Design review of a minibinder against archaeal ribosomal protein eL14

The binder covers a patch of strands and loops on eL14, a protein of the large ribosomal subunit in Archaea. This surface is rich in arginine and lysine, with a few aromatic side chains among them. The binder has 89 residues and faces the patch with its second and third helices.

Target sequence: MSMIEVGAVCVKTYGREKGRRCVVIDTIDKNFVLVTGPPEVTGVKRRRANIKHLEPTGEKIDVKKGSSDEEVAQALQKKGQPQPPRKKSRHATSKTEKGHADE

Starting binder sequence: DLLREFERILRYYIRLLRRAGRAARTVAEFRRLSDAVETEFFDAAFAAFMRFKKRNGELSDATLELMHRVEQDWDNEVDRVERAVRARQ

Predicted structure:
């Protein structure tokens, strides 16, 4: 049985954001959680959601309860995004200010 | 009580949604306009829901189903208005 907890990556199964991925960032009560895509990454707004409208993917990212959209975006980039080549760049972009490996 | 309040809220915001549909010239414009209306609708509906929860404590399955139905009605109307915008775009 899948549990919806902070850091869980889910897919919206209902509404105008259906099919888009989001991350659970808080549990409000047994029926509602707070999620974000964030909008810049997945198109899902930071909003309360009914757990019946979420399908857990089985993935989990390392974020804390109440994480900002920026923190969530960074955590998503590190987990699921191919790294751009950096050795020929004019600027070194910091590879990571990792969220946190363990809680 | 909660049903009447949800019906009032839904009716009011559907009028705003339909106005946005008549004003929009493209689906993209409609989505921007309707996004603002939708945010206000969900905030109003959730506030009414939470006031009910505060007075009554635990929420029944019927109350949760009512919230789900109101959300469905909203989404159905958004789809209907969007189709009308697309047809005349």
């Amino acid at each position: 049985m899948s549990m919806i907890e902070v850091g869980a990556v889910c897919v919206k199964t209902y509404g105008r954001e259906k099919g888009r991925r989001c991350v659970v960032i808080d549990t409000i009560d047994k029926n509602f959680v707070l999620v974000t895509g964030p909008p810049e990454v997945t198109g899902v707004k930071r909003r309360r959601a009914n757990i019946k409208h979420l399908e857990p993917t089985g993935e989990k990212i390392d974020v804390k309860k109440g994480s900002s959209d920026e923190e969530v975006a960074q955590a998503l980039q590190k987990k699921g995004q191919p790294q751009p080549p950096r050795k020929k760049s004019r600027h070194a972009t910091s590879k990571t200010e990792k969220g946190h490996a363990d809680e | 009580d909660l049903l009447r309040e949800f019906e009032r809220i839904l009716r009011y915001y559907i009028r705003l949604l339909r106005r946005a549909g008549r004003a929009a010239r493209t689906v993209a414009e409609f989505r921007r306009l309707s996004d603002a209306v939708e945010t206000e609708f969900f905030d109003a509906a959730f506030a009414a829901f939470m006031r009910f929860k505060k007075r009554n404590g635990e929420l029944s399955d019927a109350t949760l189903e009512l919230m789900h139905r109101v959300e469905q009605d909203w989404d159905n109307e958004v789809d209907r208005v969007e189709r009308a915008v697309r047809a005349r775009q």

The target's strands contribute D29, F32, R47 and R48, and its loops add Y14, R16, K30, N31, K45, K52 and H53. All structures and outcomes are computed rather than measured, with each effect judged by comparing how the predicted interfaces score. Every mutation is made in the current lead, initially the starting design, and compared with it.

1. F46->E is disfavored by the calculation. In the starting design, F46 on helix 2 lies against target R48, whereas the glutamate variant cannot be placed reliably on the target. An acid might seem a natural partner for arginine, but arginine also offers a flat guanidinium group and a hydrocarbon stem, and these probably suit a ring at this position.

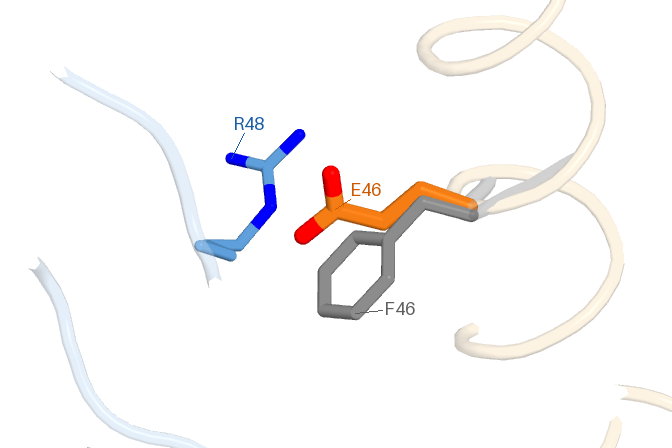
F46->E beside target R48, with the old side chain in gray, the new one in orange and the target residue in blue. Dashes in these pictures mark polar contacts in a single prediction; the text counts only contacts that most of the models share.

2. L64->K lowers the predicted affinity. L64, on helix 3, rests against target N31 and F32, and with lysine there the binding mode becomes uncertain. The likely cost is that of putting a charge where a nonpolar side chain covers an aromatic ring, on a target that is already positive.

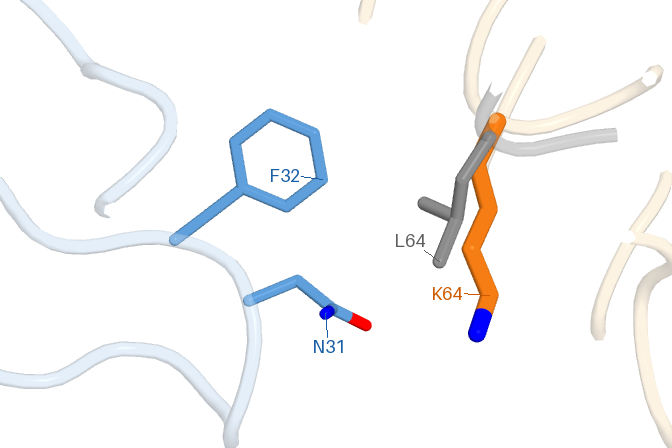
L64->K with target N31 and F32.

3. D35->E is predicted to be neutral, and the starting design remains the current lead. The aspartate on helix 2 only grazes target K45, while the longer glutamate packs against it. The negative charge is preserved, and the added reach appears to bring little benefit.

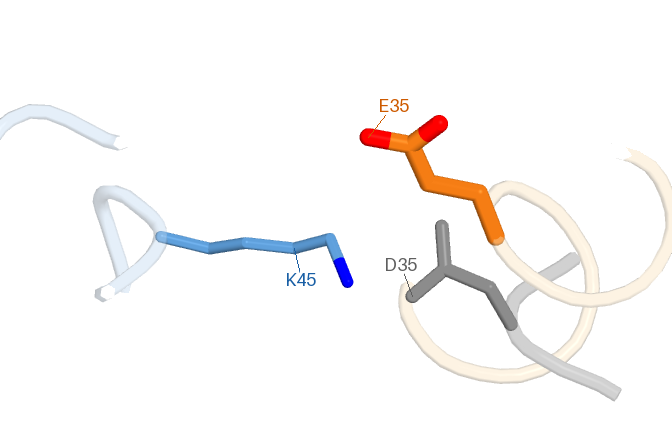
D35->E next to target K45.

4. E38->Y is inferior by the score. E38, on helix 2, makes marginal contact with target R16 and R47, and the tyrosine variant has no dependable placement. A ring can stack on arginine, but here the added bulk, the lost negative charge or both seem to outweigh that possibility.

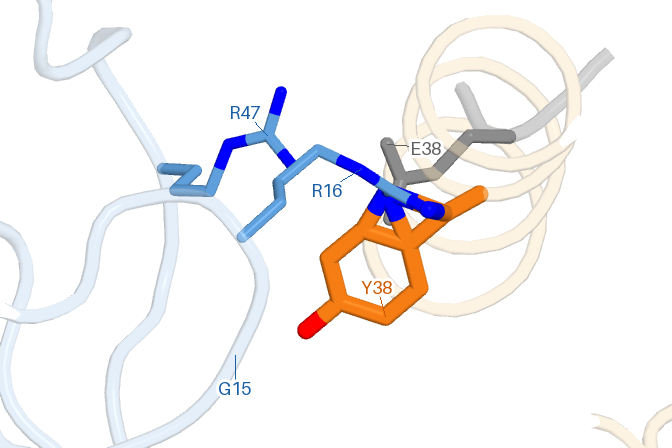
E38->Y among target G15, R16 and R47.

5. D43->E leaves the predicted affinity about the same and is not kept. D43, on helix 2, has no consistent partner in the starting design, whereas glutamate reaches target R48 and forms a salt bridge. The attraction may be offset by the cost of ordering and desolvating a longer side chain.

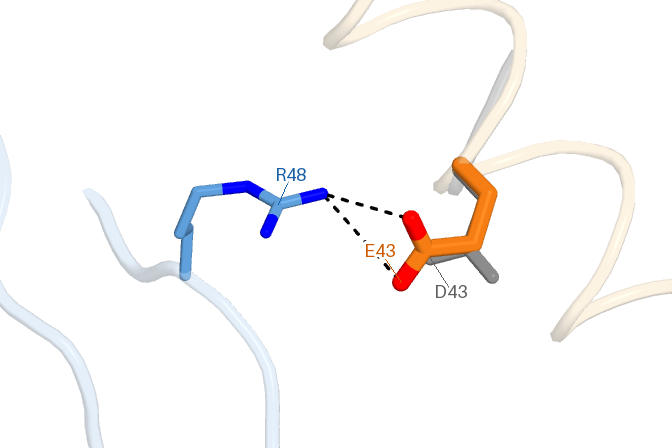
D43->E alongside target R48.

6. With F46->S, the design is predicted to bind more weakly. Serine removes the ring that lies on target R48, and no trustworthy arrangement of the complex emerges. Because serine is uncharged, the result suggests that losing the phenylalanine surface is harmful in itself, whatever the charge of glutamate adds in trial 1.

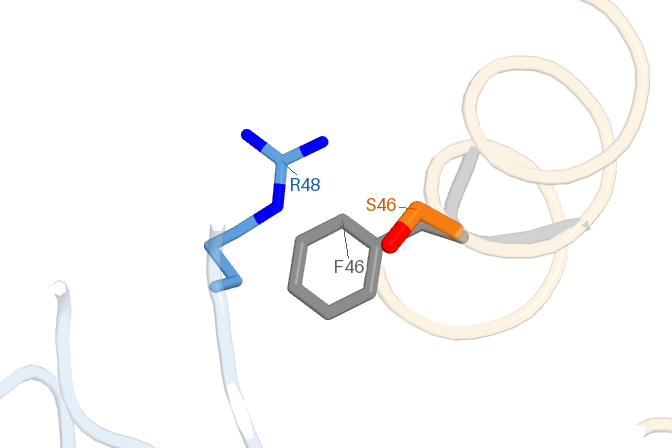
F46->S with target R48.

7. F49->E is predicted to be deleterious. F49, on helix 2, meets the ring of target F32, and the glutamate variant lacks a well-defined docking position. As with lysine at binder position 64, a charged group is probably a poor replacement for nonpolar contact with this target residue.

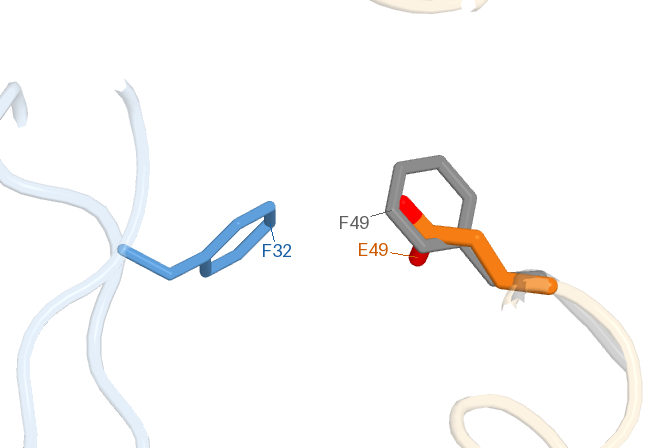
F49->E beside target F32.

8. The calculation disfavors F46->Q. The ring that contacts target R48 is gone, and the binder's placement is again unreliable. Glutamine is neutral and longer than serine, yet it too fails to replace phenylalanine. Together, the three polar substitutions point to a need for a large nonpolar side chain, perhaps specifically an aromatic one.

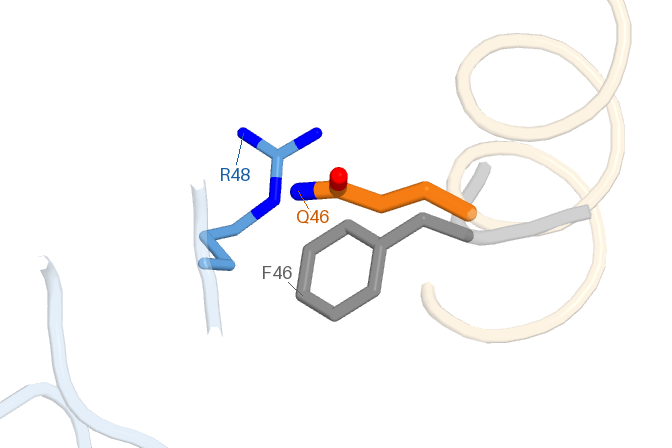
F46->Q near target R48.

9. E38->D is predicted to bind more tightly and becomes the current lead. Where glutamate only brushes target R16 and R47, aspartate forms salt bridges with target K45 and R47. Binder F46 also gains contact with target F32. Since the charge is unchanged, the benefit probably comes from geometry: the shorter side chain holds its carboxylate close to the helix, where both basic groups can reach it.

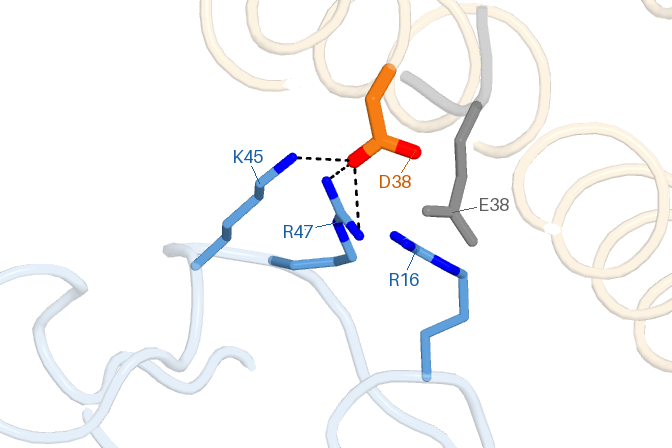
E38->D with target R16, K45 and R47.

10. D43->T is strongly disfavored by the calculation. In the current lead, unlike the starting design, D43 forms a salt bridge with target R48. Threonine finds no lasting contact, the binder shifts on the target, and binder L64 loses its packing against target F32. Given that glutamate is tolerated in trial 5, negative charge seems to be what matters here, possibly by helping to hold the binder in register.

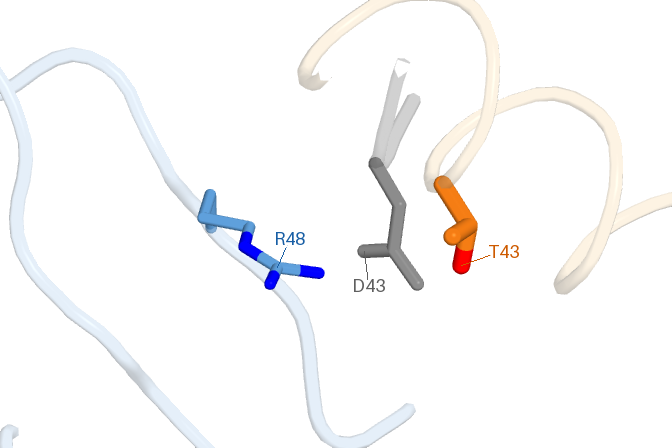
D43->T next to target R48.

11. Predicted affinity is lower with Q72->D. Q72, on helix 3, makes a hydrogen bond to target Y14, which the aspartate scarcely reaches. The shorter side chain probably cannot span the gap, so an extra acid is not automatically useful even against a basic target.

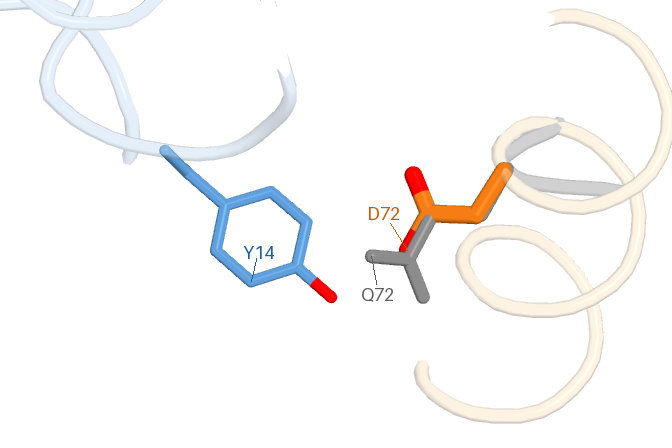
Q72->D beside target Y14.

12. M67->H is superior by the score and is carried forward with D38. The methionine on helix 3 has only glancing contact with target F32, while histidine packs against it. A flat, fairly rigid imidazole plausibly fits the target ring better than a flexible thioether does, adding to the cover from binder F46, F49 and L64.

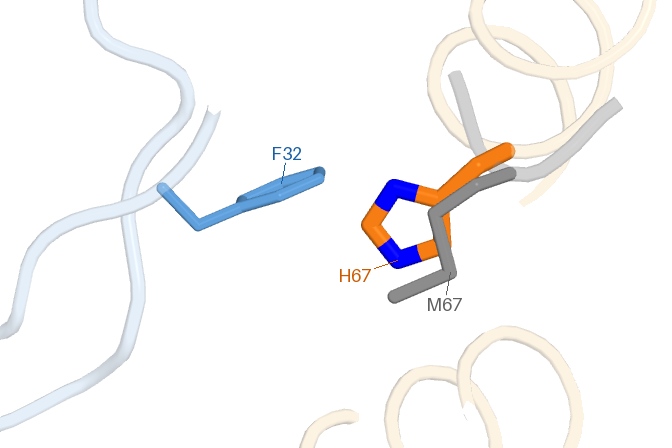
M67->H with target F32.

13. F42->Q is predicted to bind far more weakly. F42, on helix 2, lies against target R47, and glutamine keeps only a trace of that contact. This resembles the pairing of binder F46 with target R48. Both strand arginines appear to favor a broad aromatic face, which can offer packing and cation–π attraction, in addition to a nearby acid.

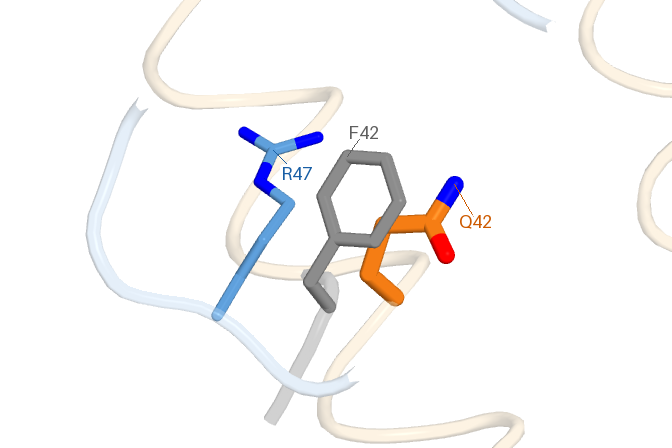
F42->Q alongside target R47.

14. E82->D makes no appreciable difference to the score and is not retained. E82, on helix 3, forms a salt bridge with target R16 that aspartate does not maintain. Binder D79 also loses its bridge to that arginine, but binder D38 and D75 each gain one. The target's loop arginine seems able to switch among neighboring acids at little cost.

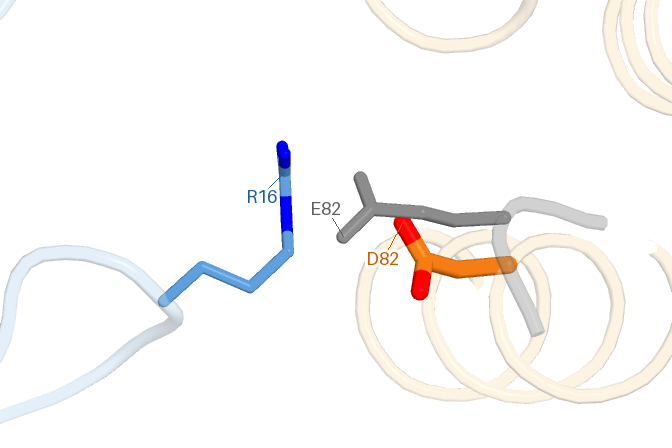
E82->D near target R16.

15. D35->A is predicted to be highly deleterious. In the current lead, D35 forms a salt bridge with target K45, and alanine has no stable contact with the target. Set beside the neutral result for glutamate in trial 3, this suggests that the carboxylate matters more than side-chain length, although the two trials use different backgrounds.

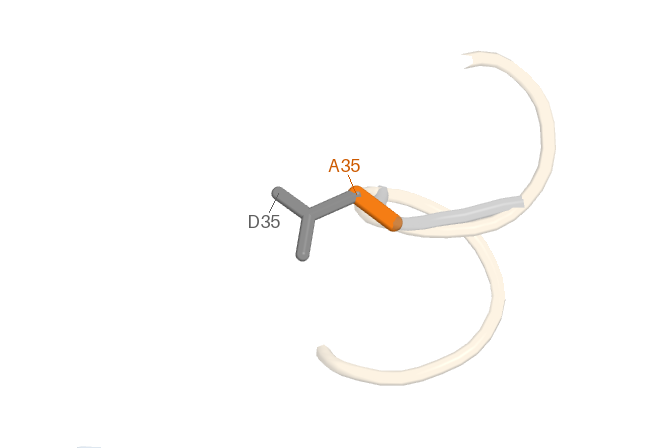
D35->A on the binder, with no target residue near enough to draw.

16. The calculation is indifferent to E40->A, so the current lead stands. Although position 40 is on helix 2, neither glutamate nor alanine engages the target consistently. The contrast with position 35 implies that an acid's value depends more on its local partner than on its contribution to the binder's net charge.

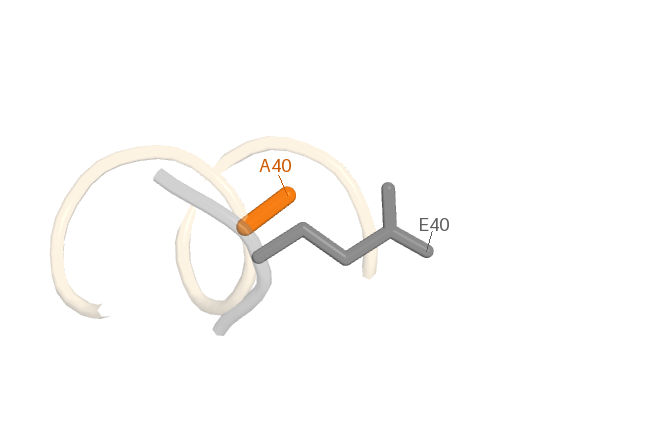
E40->A on the binder, with no target residue within drawing range.

17. E58->A is predicted to be neutral and is left out. E58, in the loop between helices 2 and 3, lightly touches target K30, and alanine gives up that contact. Elsewhere, target R16 again exchanges binder D79 and E82 for D38 and D75. Seeing the same exchange after an unrelated mutation suggests that the arginine has two comparable arrangements.

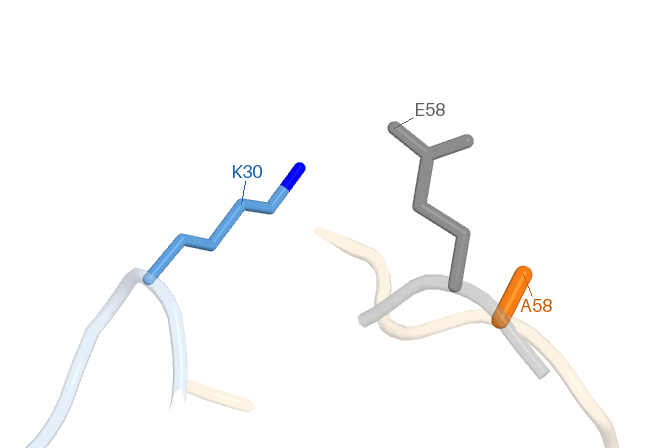
E58->A beside target K30.

18. F49->L raises the predicted affinity and joins D38 and H67 in the current lead. Leucine packs against target F32, as phenylalanine does. Around it, binder M50 gains contact with the same ring and binder D61 forms a salt bridge with target K52, while binder H68 loses a hydrogen bond to target H53. The smaller side chain may let its neighbors settle closer while preserving the nonpolar character that glutamate removes in trial 7.

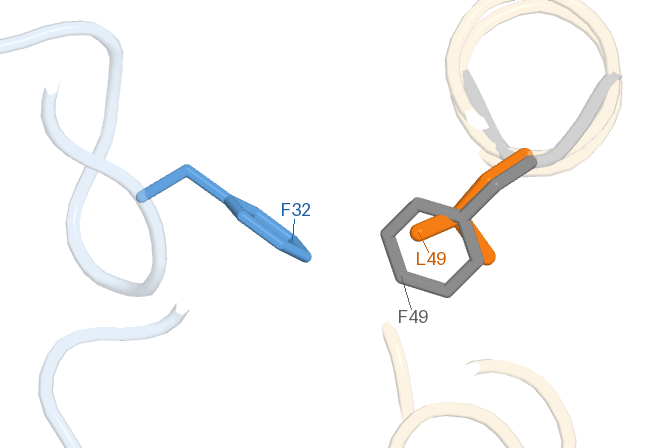
F49->L with target F32.

19. D35->M is inferior to the current lead by the score. The salt bridge to target K45 disappears, and methionine makes no persistent contact in its place. Neither a small nor a long nonpolar side chain substitutes for the acid, which supports the inference that this position works through charge.

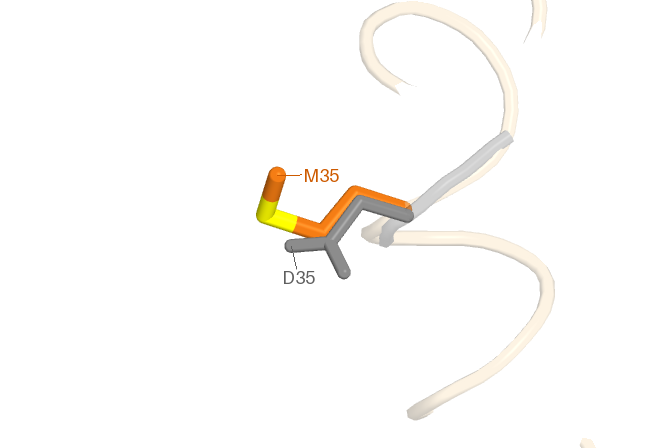
D35->M on the binder, with no target residue close enough to show.

The best design overall is the variant from trial 18, which carries E38->D + F49->L + M67->H. It is predicted to bind far more tightly than the starting design, and its interface is modelled with confidence.

Final binder sequence: DLLREFERILRYYIRLLRRAGRAARTVAEFRRLSDAVDTEFFDAAFAALMRFKKRNGELSDATLELHHRVEQDWDNEVDRVERAVRARQ

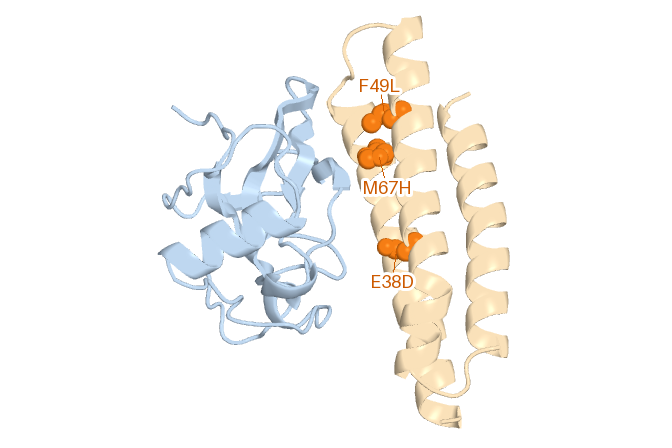
The whole final complex, with the target in pale blue, the binder in pale orange and the side chains that differ from the start as orange spheres.

The predictions favor a binder that surrounds target F32 with nonpolar or aromatic side chains, here F46, L49, M50, L64 and H67. Leucine is preferred to phenylalanine at position 49, and histidine to methionine at 67. They also favor giving each strand arginine both a ring and an acid: binder F42 and D38 for target R47, and binder F46 and D43 for target R48. Target K45 pairs with binder D35 and D38. Aspartate is preferred at 38, while either acid serves at 35 and 43 in the starting background. On helix 3, glutamine at 72 suits target Y14 better than aspartate does.

The changes to avoid, by these calculations, are polar replacements for binder F42 or F46, charges at 49 or 64, tyrosine at 38, and loss of the acid at 35 or 43. There is more latitude at binder positions 40 and 58, which accept alanine, and at 82, where a shorter acid is tolerated and other acids lie within reach of target R16.